Antibody mutations against a YolD-like protein

The target is a YolD-like family protein from Paenibacillus macquariensis.

Target sequence: MNAVPKPSGKKSTVSRPKRDDFELEELAEKIGEAKESSKRLRFVVWRNNDLIEGIVTELEPATQRVHIQTRDNGLLKILFIDILRADNIE

Starting antibody Fv, with residues labelled VH or VL and numbered sequentially along each chain: VH: EVQLVESGGGLVQPGGSLRLSCAASGFNLKTKFIHWVRQAPGKGLEWVGWIYPPWRLSNYADSVKGRFTISADTSKNTAYLQMNSLRAEDTAVYYCARQDFTVDDGNELYLYLGYWGQGTLVTVSS VL: DIQMTQSPSSLSASVGDRVTITCRASQDIYKNLAWYQQKPGKAPKLLIYSASTLQSGVPSRFSGSGSGTDFTLTISSLQPEDFATYYCQQSLTDSWTFGQGTKVEIK

Predicted structure:
Amino acid sequence: MNAVPKPSGKKSTVSRPKRDDFELEELAEKIGEAKESSKRLRFVVWRNNDLIEGIVTELEPATQRVHIQTRDNGLLKILFIDILRADNIE
Amino acid sequence: EVQLVESGGGLVQPGGSLRLSCAASGFNLKTKFIHWVRQAPGKGLEWVGWIYPPWRLSNYADSVKGRFTISADTSKNTAYLQMNSLRAEDTAVYYCARQDFTVDDGNELYLYLGYWGQGTLVTVSS
Amino acid sequence: DIQMTQSPSSLSASVGDRVTITCRASQDIYKNLAWYQQKPGKAPKLLIYSASTLQSGVPSRFSGSGSGTDFTLTISSLQPEDFATYYCQQSLTDSWTFGQGTKVEIK
């Protein structure tokens, strides 16, 4: 499993890291479960230097976006495929 | 190679039930939206509904809501369309299809049905 | 629901003709439109997505244009294998809809 590239905070010329179907399925299920339980997660997002921490409030199927309510940065709407990893905070 | 194969079509009386299968190969069904689309003889395409297994979400056309249910058995890499309270107007070839997407340079998402099965015929007749 | 209206419902043309099919959405769908080709007895096949992007393997004589509510599929030089019915489809919302179809017959 390859390490996730460090985001630069600017539009990257590096392609989005590839993930196989198993990795994407695990990520999707973890996000779905976190929404159901209102569990706070830490997200690593492609082309974003900052770790994003928040609660998943909505899953938007038409746009495939995950809505993350953060304490500091308000509501974020992040394309699912741009989420590289979602970690338990505790 | 991505493939979808429908099965389970046949003749059924009005008011009856039938379950269709959509067997997927060449990809993991539990990572994709799977749609059902039907086509009555001599008519156009009509969207029936979709399922997205990881988020346990589905949606249906008004014409089938409450009568049809889409489900998935991810261990068999297969989606299902359970059809209840069938009517003559449900007579159609039923296709399953995989939703694919493209993200453009502006980070906009575009969705479409990139892969289709061959279809299975359901005839609802007295 | 978003209604998709195609015109014409059918047309006849000769090999080599330029063919234009239109699709109108009942509301702004931006570029959330795909075109499909269906030959008799076969499953539909994706031709174009995001209104104008050709799917891999689709001949370059096919092109799509438009945004908002008005969209066009063009076949620049009709070939015998293009005899088919063509459908537009919107994906803006969670409830997808297809146009009624346009049957292209070759004289």

All structures and outcomes here are a model's predictions and have not been verified by measurement.

Step 1. Does predicted binding survive VH Asn107Gln/VL Asp94Phe intact?

Result: No, it weakens greatly, and the model cannot place the antibody reliably. In the starting baseline, VH Asn107 of CDR-H3 only grazes the target, while VL Asp94 of CDR-L3 hydrogen-bonds to the backbone of target Ala62. A phenylalanine side chain cannot make that bond, which may matter, but neither mutation is tested alone.

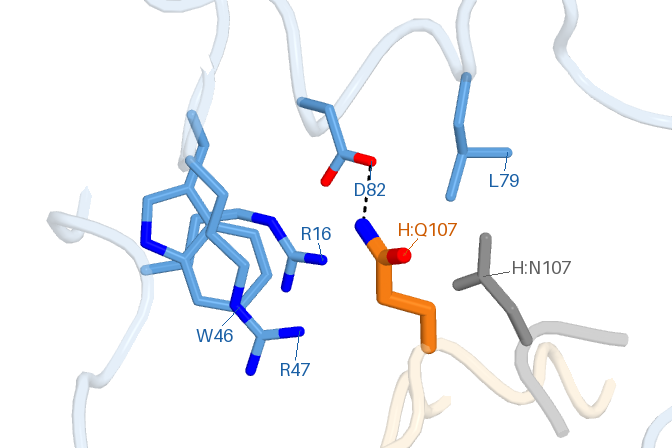
VH Asn107Gln near target Arg16, Leu79 and Asp82, with the old side chain gray, the new one orange and target residues blue. Dashes in these pictures mark polar contacts in a single prediction; the text goes by what most predictions agree on, which may be fewer bonds.

Step 2. How does VH Leu109Trp/VL Asp94Glu stack up against the baseline on predicted binding?

Result: Far behind it, with no dependable pose. VH Leu109, in CDR-H3, normally rests against target Thr63, Gln64 and Leu79. Tryptophan may be too bulky there, or the longer glutamate may misplace the hydrogen bond to target Ala62.

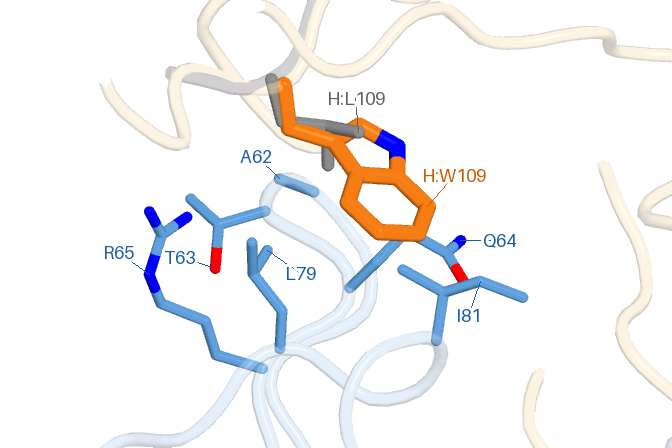
VH Leu109Trp with target Thr63, Gln64 and Leu79.

Step 3. Would dropping VH Asn28Leu from the panel mean missing a better binder?

Result: Yes, keep it; it is predicted to bind better and becomes the baseline. This CDR-H1 position gives up packing and a backbone hydrogen bond with target Asp21 and leans on neighbouring Phe22 instead. Leucine suits an aromatic ring, so the nonpolar contact plausibly outweighs the lost bond.

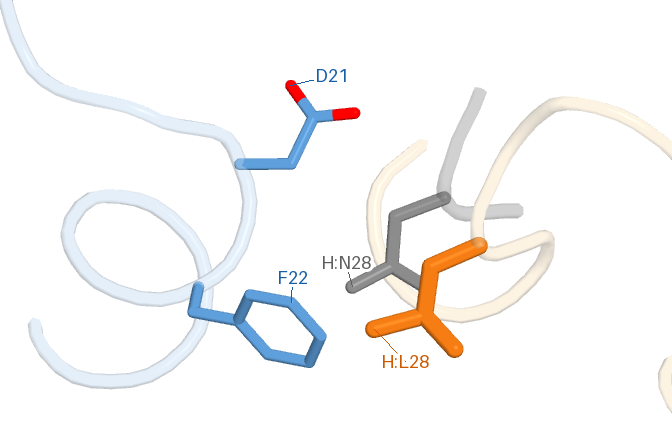
VH Asn28Leu with target Asp21 and Phe22.

Step 4. Is binding expected to survive VH Leu109Pro/Leu111Ile intact?

Result: No, it falls sharply, and no convincing complex emerges. VH Leu109 had packed against target Thr63 and Gln64, while VH Leu111 only brushed Ala62 and Gln64. Proline and beta-branched isoleucine both restrict the backbone, so either could distort CDR-H3.

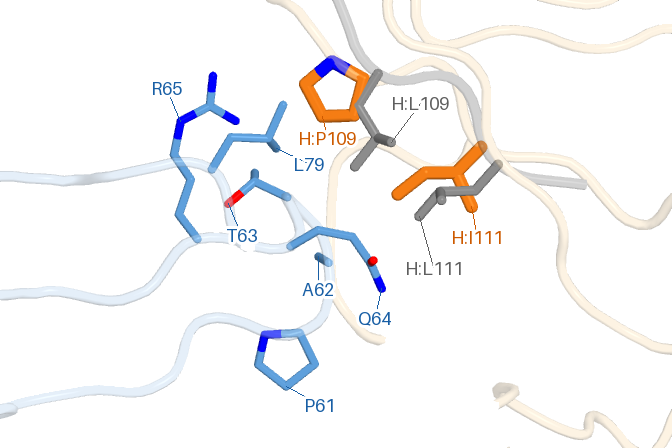
VH Leu109Pro/Leu111Ile beside the target stretch from Pro61 to Arg65.

Step 5. Where does VH Pro53Leu/Phe101Met stand against the baseline on predicted binding?

Result: Ahead of it, and both mutations are carried forward. VH Met101 keeps phenylalanine's contact with target Ile81 and adds Gln64, perhaps because a flexible chain fits between them better than a rigid ring. VH Val103 also reaches target Ile81 and VH Asp105 meets Lys11, while VH Leu109 leaves Leu79. VH position 53, in CDR-H2, has no lasting target contact before or after, but could contribute through loop shape.

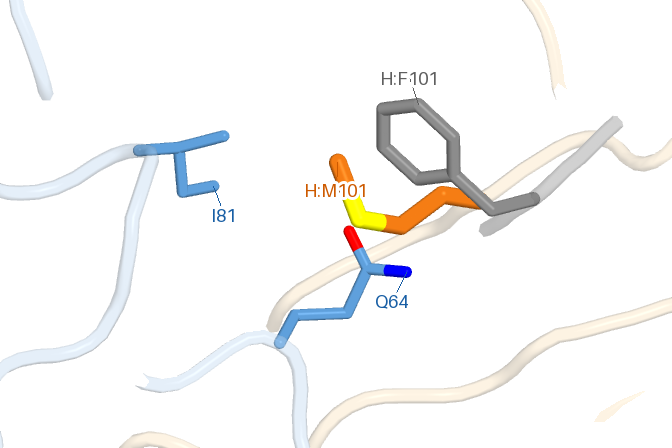
VH Phe101Met with target Gln64 and Ile81.

Step 6. Would leaving out VH Pro54Gln mean missing a better binder?

Result: No, drop it; predicted binding declines steeply. VH Pro54 sits against Ala28 on a target helix. Glutamine also reaches target Glu25 and Glu29, but the antibody shifts. VH Lys30 gains a salt bridge to target Glu25, while VH Lys32 loses its bridge to Asp21, VH Arg56 loses Glu33, and VH Thr31 comes off Asp21. Compact, rigid proline probably helps seat CDR-H2.

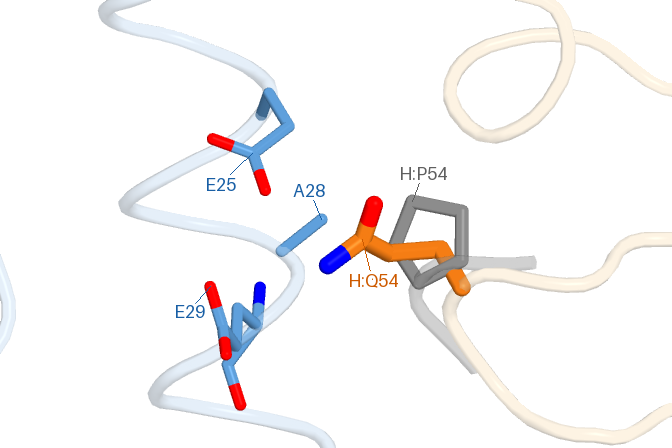
VH Pro54Gln with target Glu25, Ala28 and Glu29.

Step 7. Does modelled binding come through VH Pro54Leu/Leu109Thr intact?

Result: No, it weakens. VH Leu54 extends from target Ala28 to Glu25. VH Thr109 loses contact with target Gln64 but hydrogen-bonds to the Thr63 backbone, and VH Asn107 gains a backbone bond to Arg65. The pose shifts, with the same exchange of salt bridges as in step 6, which casts suspicion on the loss of proline.

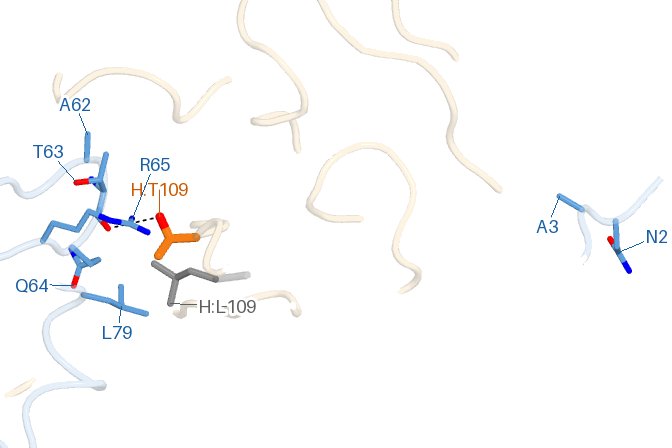
VH Leu109Thr with target Thr63, Gln64 and Arg65.

Step 8. How does VH Gln99Glu/VL Trp96Val compare with the baseline on predicted binding?

Result: It falls behind. VH position 99, in CDR-H3, loses a faint contact with target Gln64, and VH Asp105 leaves Lys11. VL position 96 holds no consistent target contact in either form. These small differences explain little; the added charge or the missing ring may disturb support for the loops.

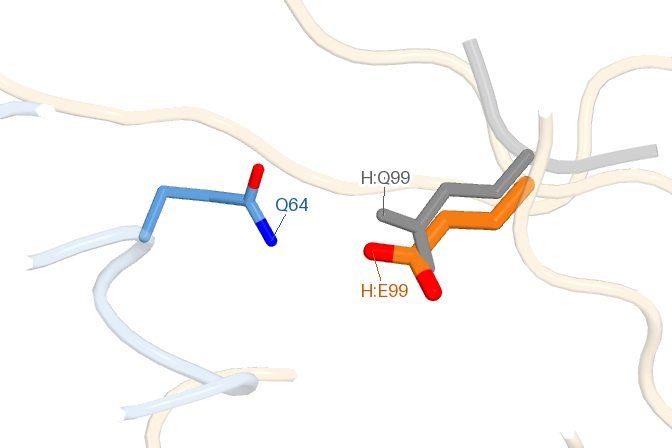
VH Gln99Glu with target Gln64.

Step 9. Would dropping VH Lys32Ile/Asn107Tyr cost the panel a better binder?

Result: No, predicted binding is far worse, and the pose is unresolved. Isoleucine cannot replace the salt bridge from VH Lys32 to target Asp21. Tyrosine also adds bulk where VH Asn107 lightly touched target Arg16, Arg65, Leu79 and Asp82. Either change could be responsible.

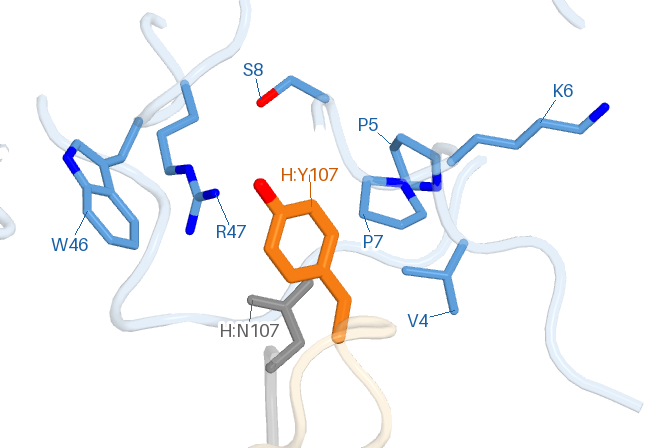
VH Asn107Tyr with target Val4 to Ser8, Trp46 and Arg47.

Step 10. Does predicted binding survive VH Pro54Asn/Leu109Trp intact?

Result: No, it drops heavily, leaving no trustworthy pose. The pair removes the proline facing target Ala28 and puts a large ring where leucine met Thr63 and Gln64. Both kinds of change have appeared in weaker designs already, and their effects cannot be separated here.

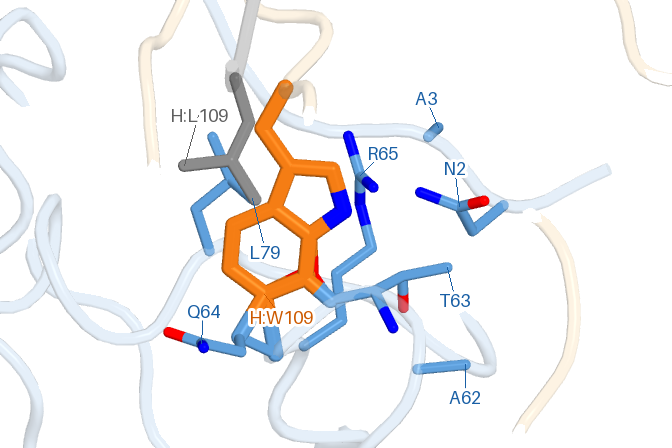
VH Leu109Trp with target Ala62, Thr63, Gln64 and Leu79.

Step 11. How does VH Leu109Phe/VL Leu92Gln stack up on predicted binding?

Result: Roughly level, so the baseline stays. VH Phe109 adds target Ala62 and Leu79 to leucine's contacts, while VL position 92, in CDR-L3, remains marginal. However, VH Phe33 loses target Gln64, VH Met101 loses Ile81 and VH Asp105 loses Lys11. An aromatic ring evidently can fit, but its gains seem to be cancelled elsewhere.

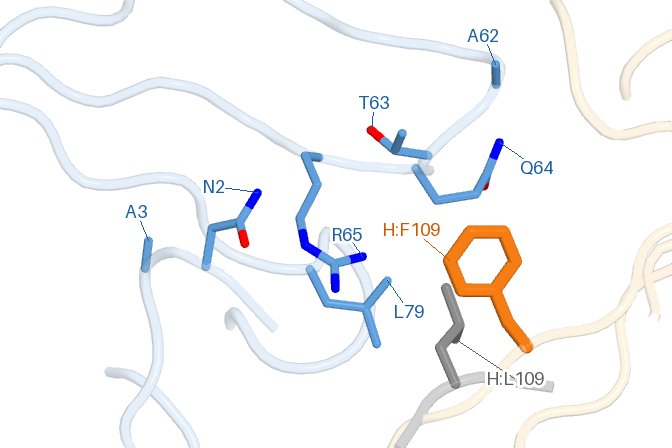
VH Leu109Phe with target Ala62, Thr63, Gln64 and Leu79.

Step 12. Would omitting VH Lys30Leu/Leu57Lys mean missing a better binder?

Result: No, drop it; computed binding is much poorer. VH Leu30 packs against target Glu25 as lysine did. VH Lys57 keeps target Pro61, adds a salt bridge to Glu58, and both packs against Leu59 and bonds to its backbone. Yet neighbouring VH Arg56 loses its bridges to target Glu33 and Glu36. Those may be worth more than the new contacts, though removing the charge at VH position 30 could also hurt.

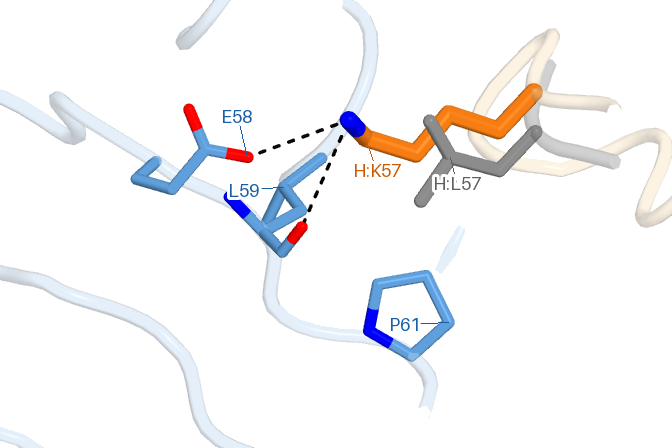
VH Leu57Lys with target Glu58, Leu59 and Pro61.

Step 13. Is binding predicted to survive VH Tyr52Arg intact?

Result: No, it weakens severely, and the model finds no firm placement. VH Tyr52 hardly meets target Ala28, so direct contacts do not explain the loss. Its ring may brace CDR-H2, or arginine's charge may be poorly accommodated.

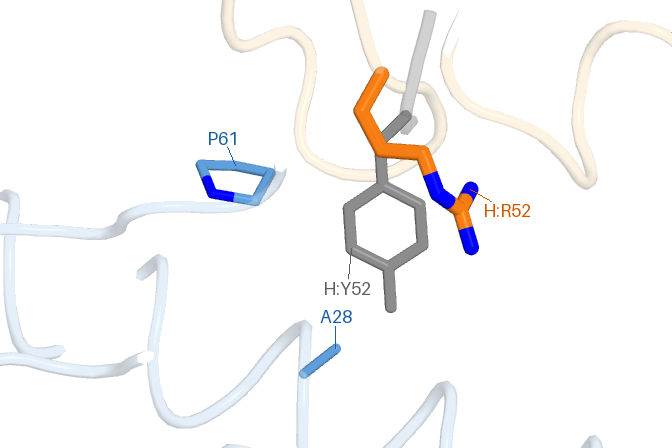
VH Tyr52Arg with target Ala28 and Pro61.

Step 14. Where does VH Leu109His/Leu111Phe stand on predicted binding?

Result: Behind the baseline. VH His109 bonds to the target Thr63 backbone and trades Gln64 for Leu79, while VH Phe111 now presses against Thr63 and Gln64. The pose shifts, parting VH Lys32 from target Asp21, VH Trp55 from Ala28 and VH Arg56 from Glu33. Two added rings may lever the antibody away from its helix contacts.

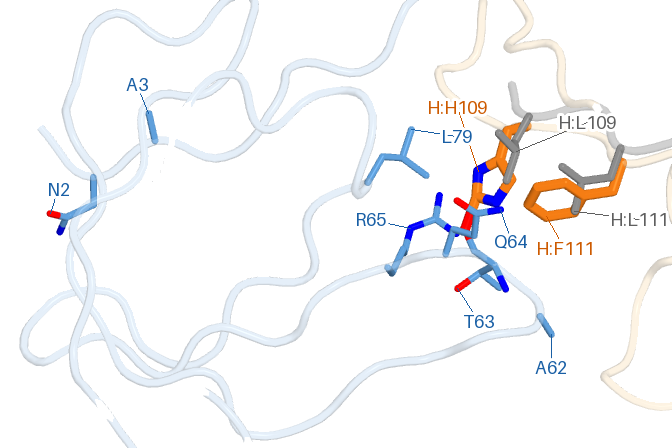
VH Leu109His/Leu111Phe with target Thr63, Gln64 and Leu79.

Step 15. Would dropping VH Leu109Ser/VL Asp94Phe mean missing a better binder?

Result: No, predicted binding declines drastically, without a credible pose. Serine offers less surface than leucine to target Thr63 and Gln64. VL Asp94 only skims target Ala62 in this baseline, but all three variants replacing it have lost their pose, each with a second mutation that could be responsible.

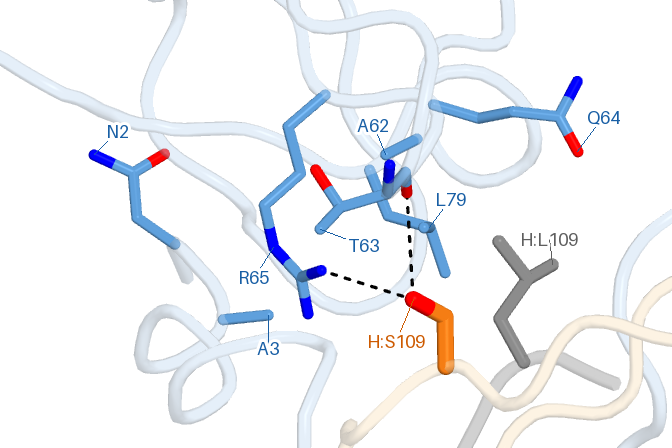
VH Leu109Ser with target Ala62, Thr63 and Gln64.

Step 16. Does predicted binding survive VH Leu109Thr/VL Leu92Pro intact?

Result: Yes, and it improves, making this the baseline. VH Thr109 keeps target Gln64 and replaces packing against Thr63 with a hydrogen bond to its backbone. VH Asn107 gains a backbone bond to target Arg65 and VH Arg56 settles against Glu33, though VH Phe33 loses Gln64 and VH Asp105 loses Lys11. Both hydrogen bonds also appeared in step 7, but here VH Pro54 and the salt bridges remain. VL Pro92 only grazes target Ala62 and might help by stiffening CDR-L3, so the credit cannot be divided.

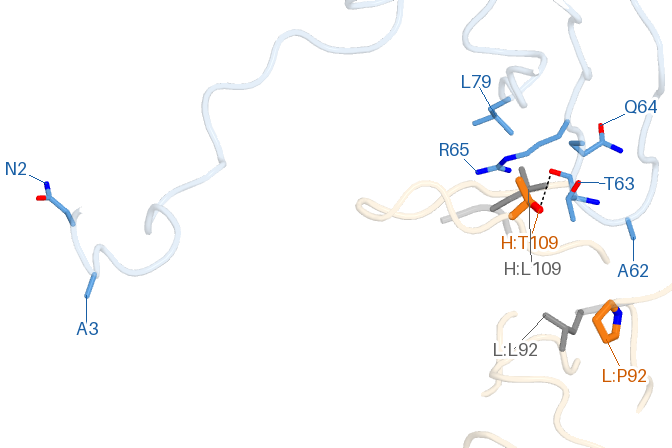
VH Leu109Thr/VL Leu92Pro with target Ala62, Thr63, Gln64 and Arg65.

Step 17. How does VH Leu28Asn/Met101Phe stack up against the baseline on predicted binding?

Result: Far behind it. Restoring these starting residues swaps a now faint contact with target Phe22 for a faint one with Asp21, and VH position 101 loses Gln64. VH Lys30 gains bridges to target Glu25 and Glu29, but the bridge from VH Lys32 to Asp21 breaks. This is consistent with the gains in steps 3 and 5, without isolating either residue.

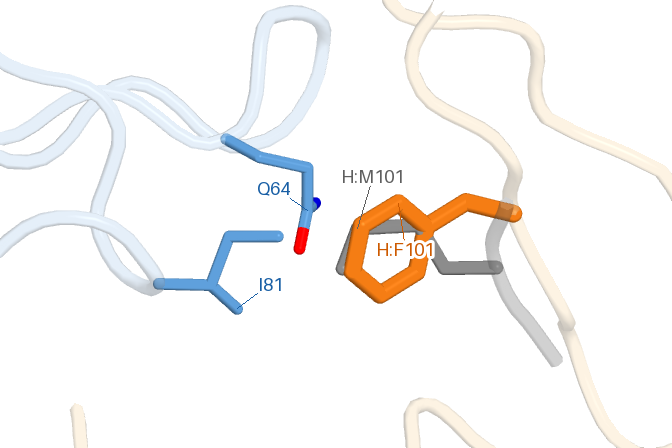
VH Met101Phe with target Gln64 and Ile81.

Step 18. Would leaving out VH Pro54Thr/VL Ser91Phe mean missing a better binder?

Result: No, drop it; binding is expected to be far weaker. VH Thr54 keeps target Ala28, touches Glu29 and hydrogen-bonds to Glu25, while VL position 91 loses its slight contact with Ala62. VH Lys30 again gains bridges to target Glu25 and Glu29, as VH Lys32 loses Asp21 and VH Arg56 loses Glu29. The resemblance to step 6 points toward the proline replacement, although the VL mutation may contribute.

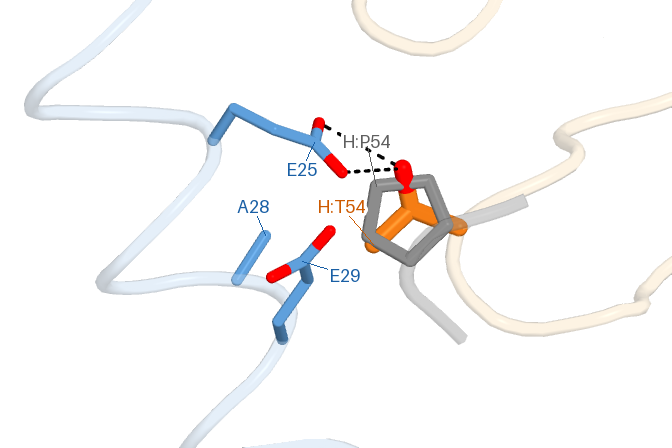
VH Pro54Thr with target Glu25, Ala28 and Glu29.

The best design is the baseline from step 16, carrying VH Asn28Leu/Pro53Leu/Phe101Met/Leu109Thr and VL Leu92Pro. It is predicted to bind far better than the start, with moderate confidence in its interface.

Final sequence: VH: EVQLVESGGGLVQPGGSLRLSCAASGFLLKTKFIHWVRQAPGKGLEWVGWIYLPWRLSNYADSVKGRFTISADTSKNTAYLQMNSLRAEDTAVYYCARQDMTVDDGNETYLYLGYWGQGTLVTVSS VL: DIQMTQSPSSLSASVGDRVTITCRASQDIYKNLAWYQQKPGKAPKLLIYSASTLQSGVPSRFSGSGSGTDFTLTISSLQPEDFATYYCQQSPTDSWTFGQGTKVEIK

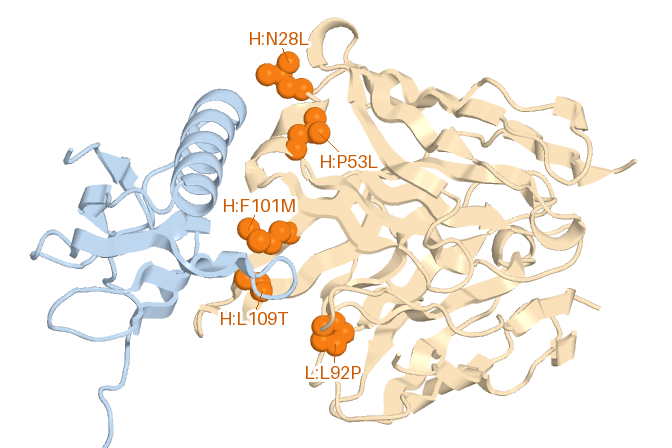
The final complex, with the target pale blue, the antibody pale orange and side chains that differ from the start shown as orange spheres.

Along the target's acidic helical face, the predictions favor precisely placed positive charges: VH Lys32 for Asp21, and VH Arg56 for Glu29, Glu33 and Glu36. They favor compact VH Pro54 against target Ala28, aromatic VH Trp55 across Ala28, Leu59 and Phe80, and leucine at VH position 28 near Phe22. VH Phe33, Trp50 and Leu57 supply nonpolar cover for target Pro61.

Beyond that, the predictions favor hydrogen bonds to the target backbone, from VL Asp94 to Ala62, VH Thr109 to Thr63 and VH Asn107 to Arg65. Moderate-sized nonpolar side chains, VH Met101 and Val103, cover target Gln64, Leu79 and Ile81 between them.

The predictions argue against replacing VH Pro54 or putting arginine at VH position 52 and, less certainly, against changing VL Asp94 or placing tryptophan at VH position 109. Extra contacts repeatedly fail to improve predicted binding when they come at the expense of the salt bridges from VH Lys32 and Arg56.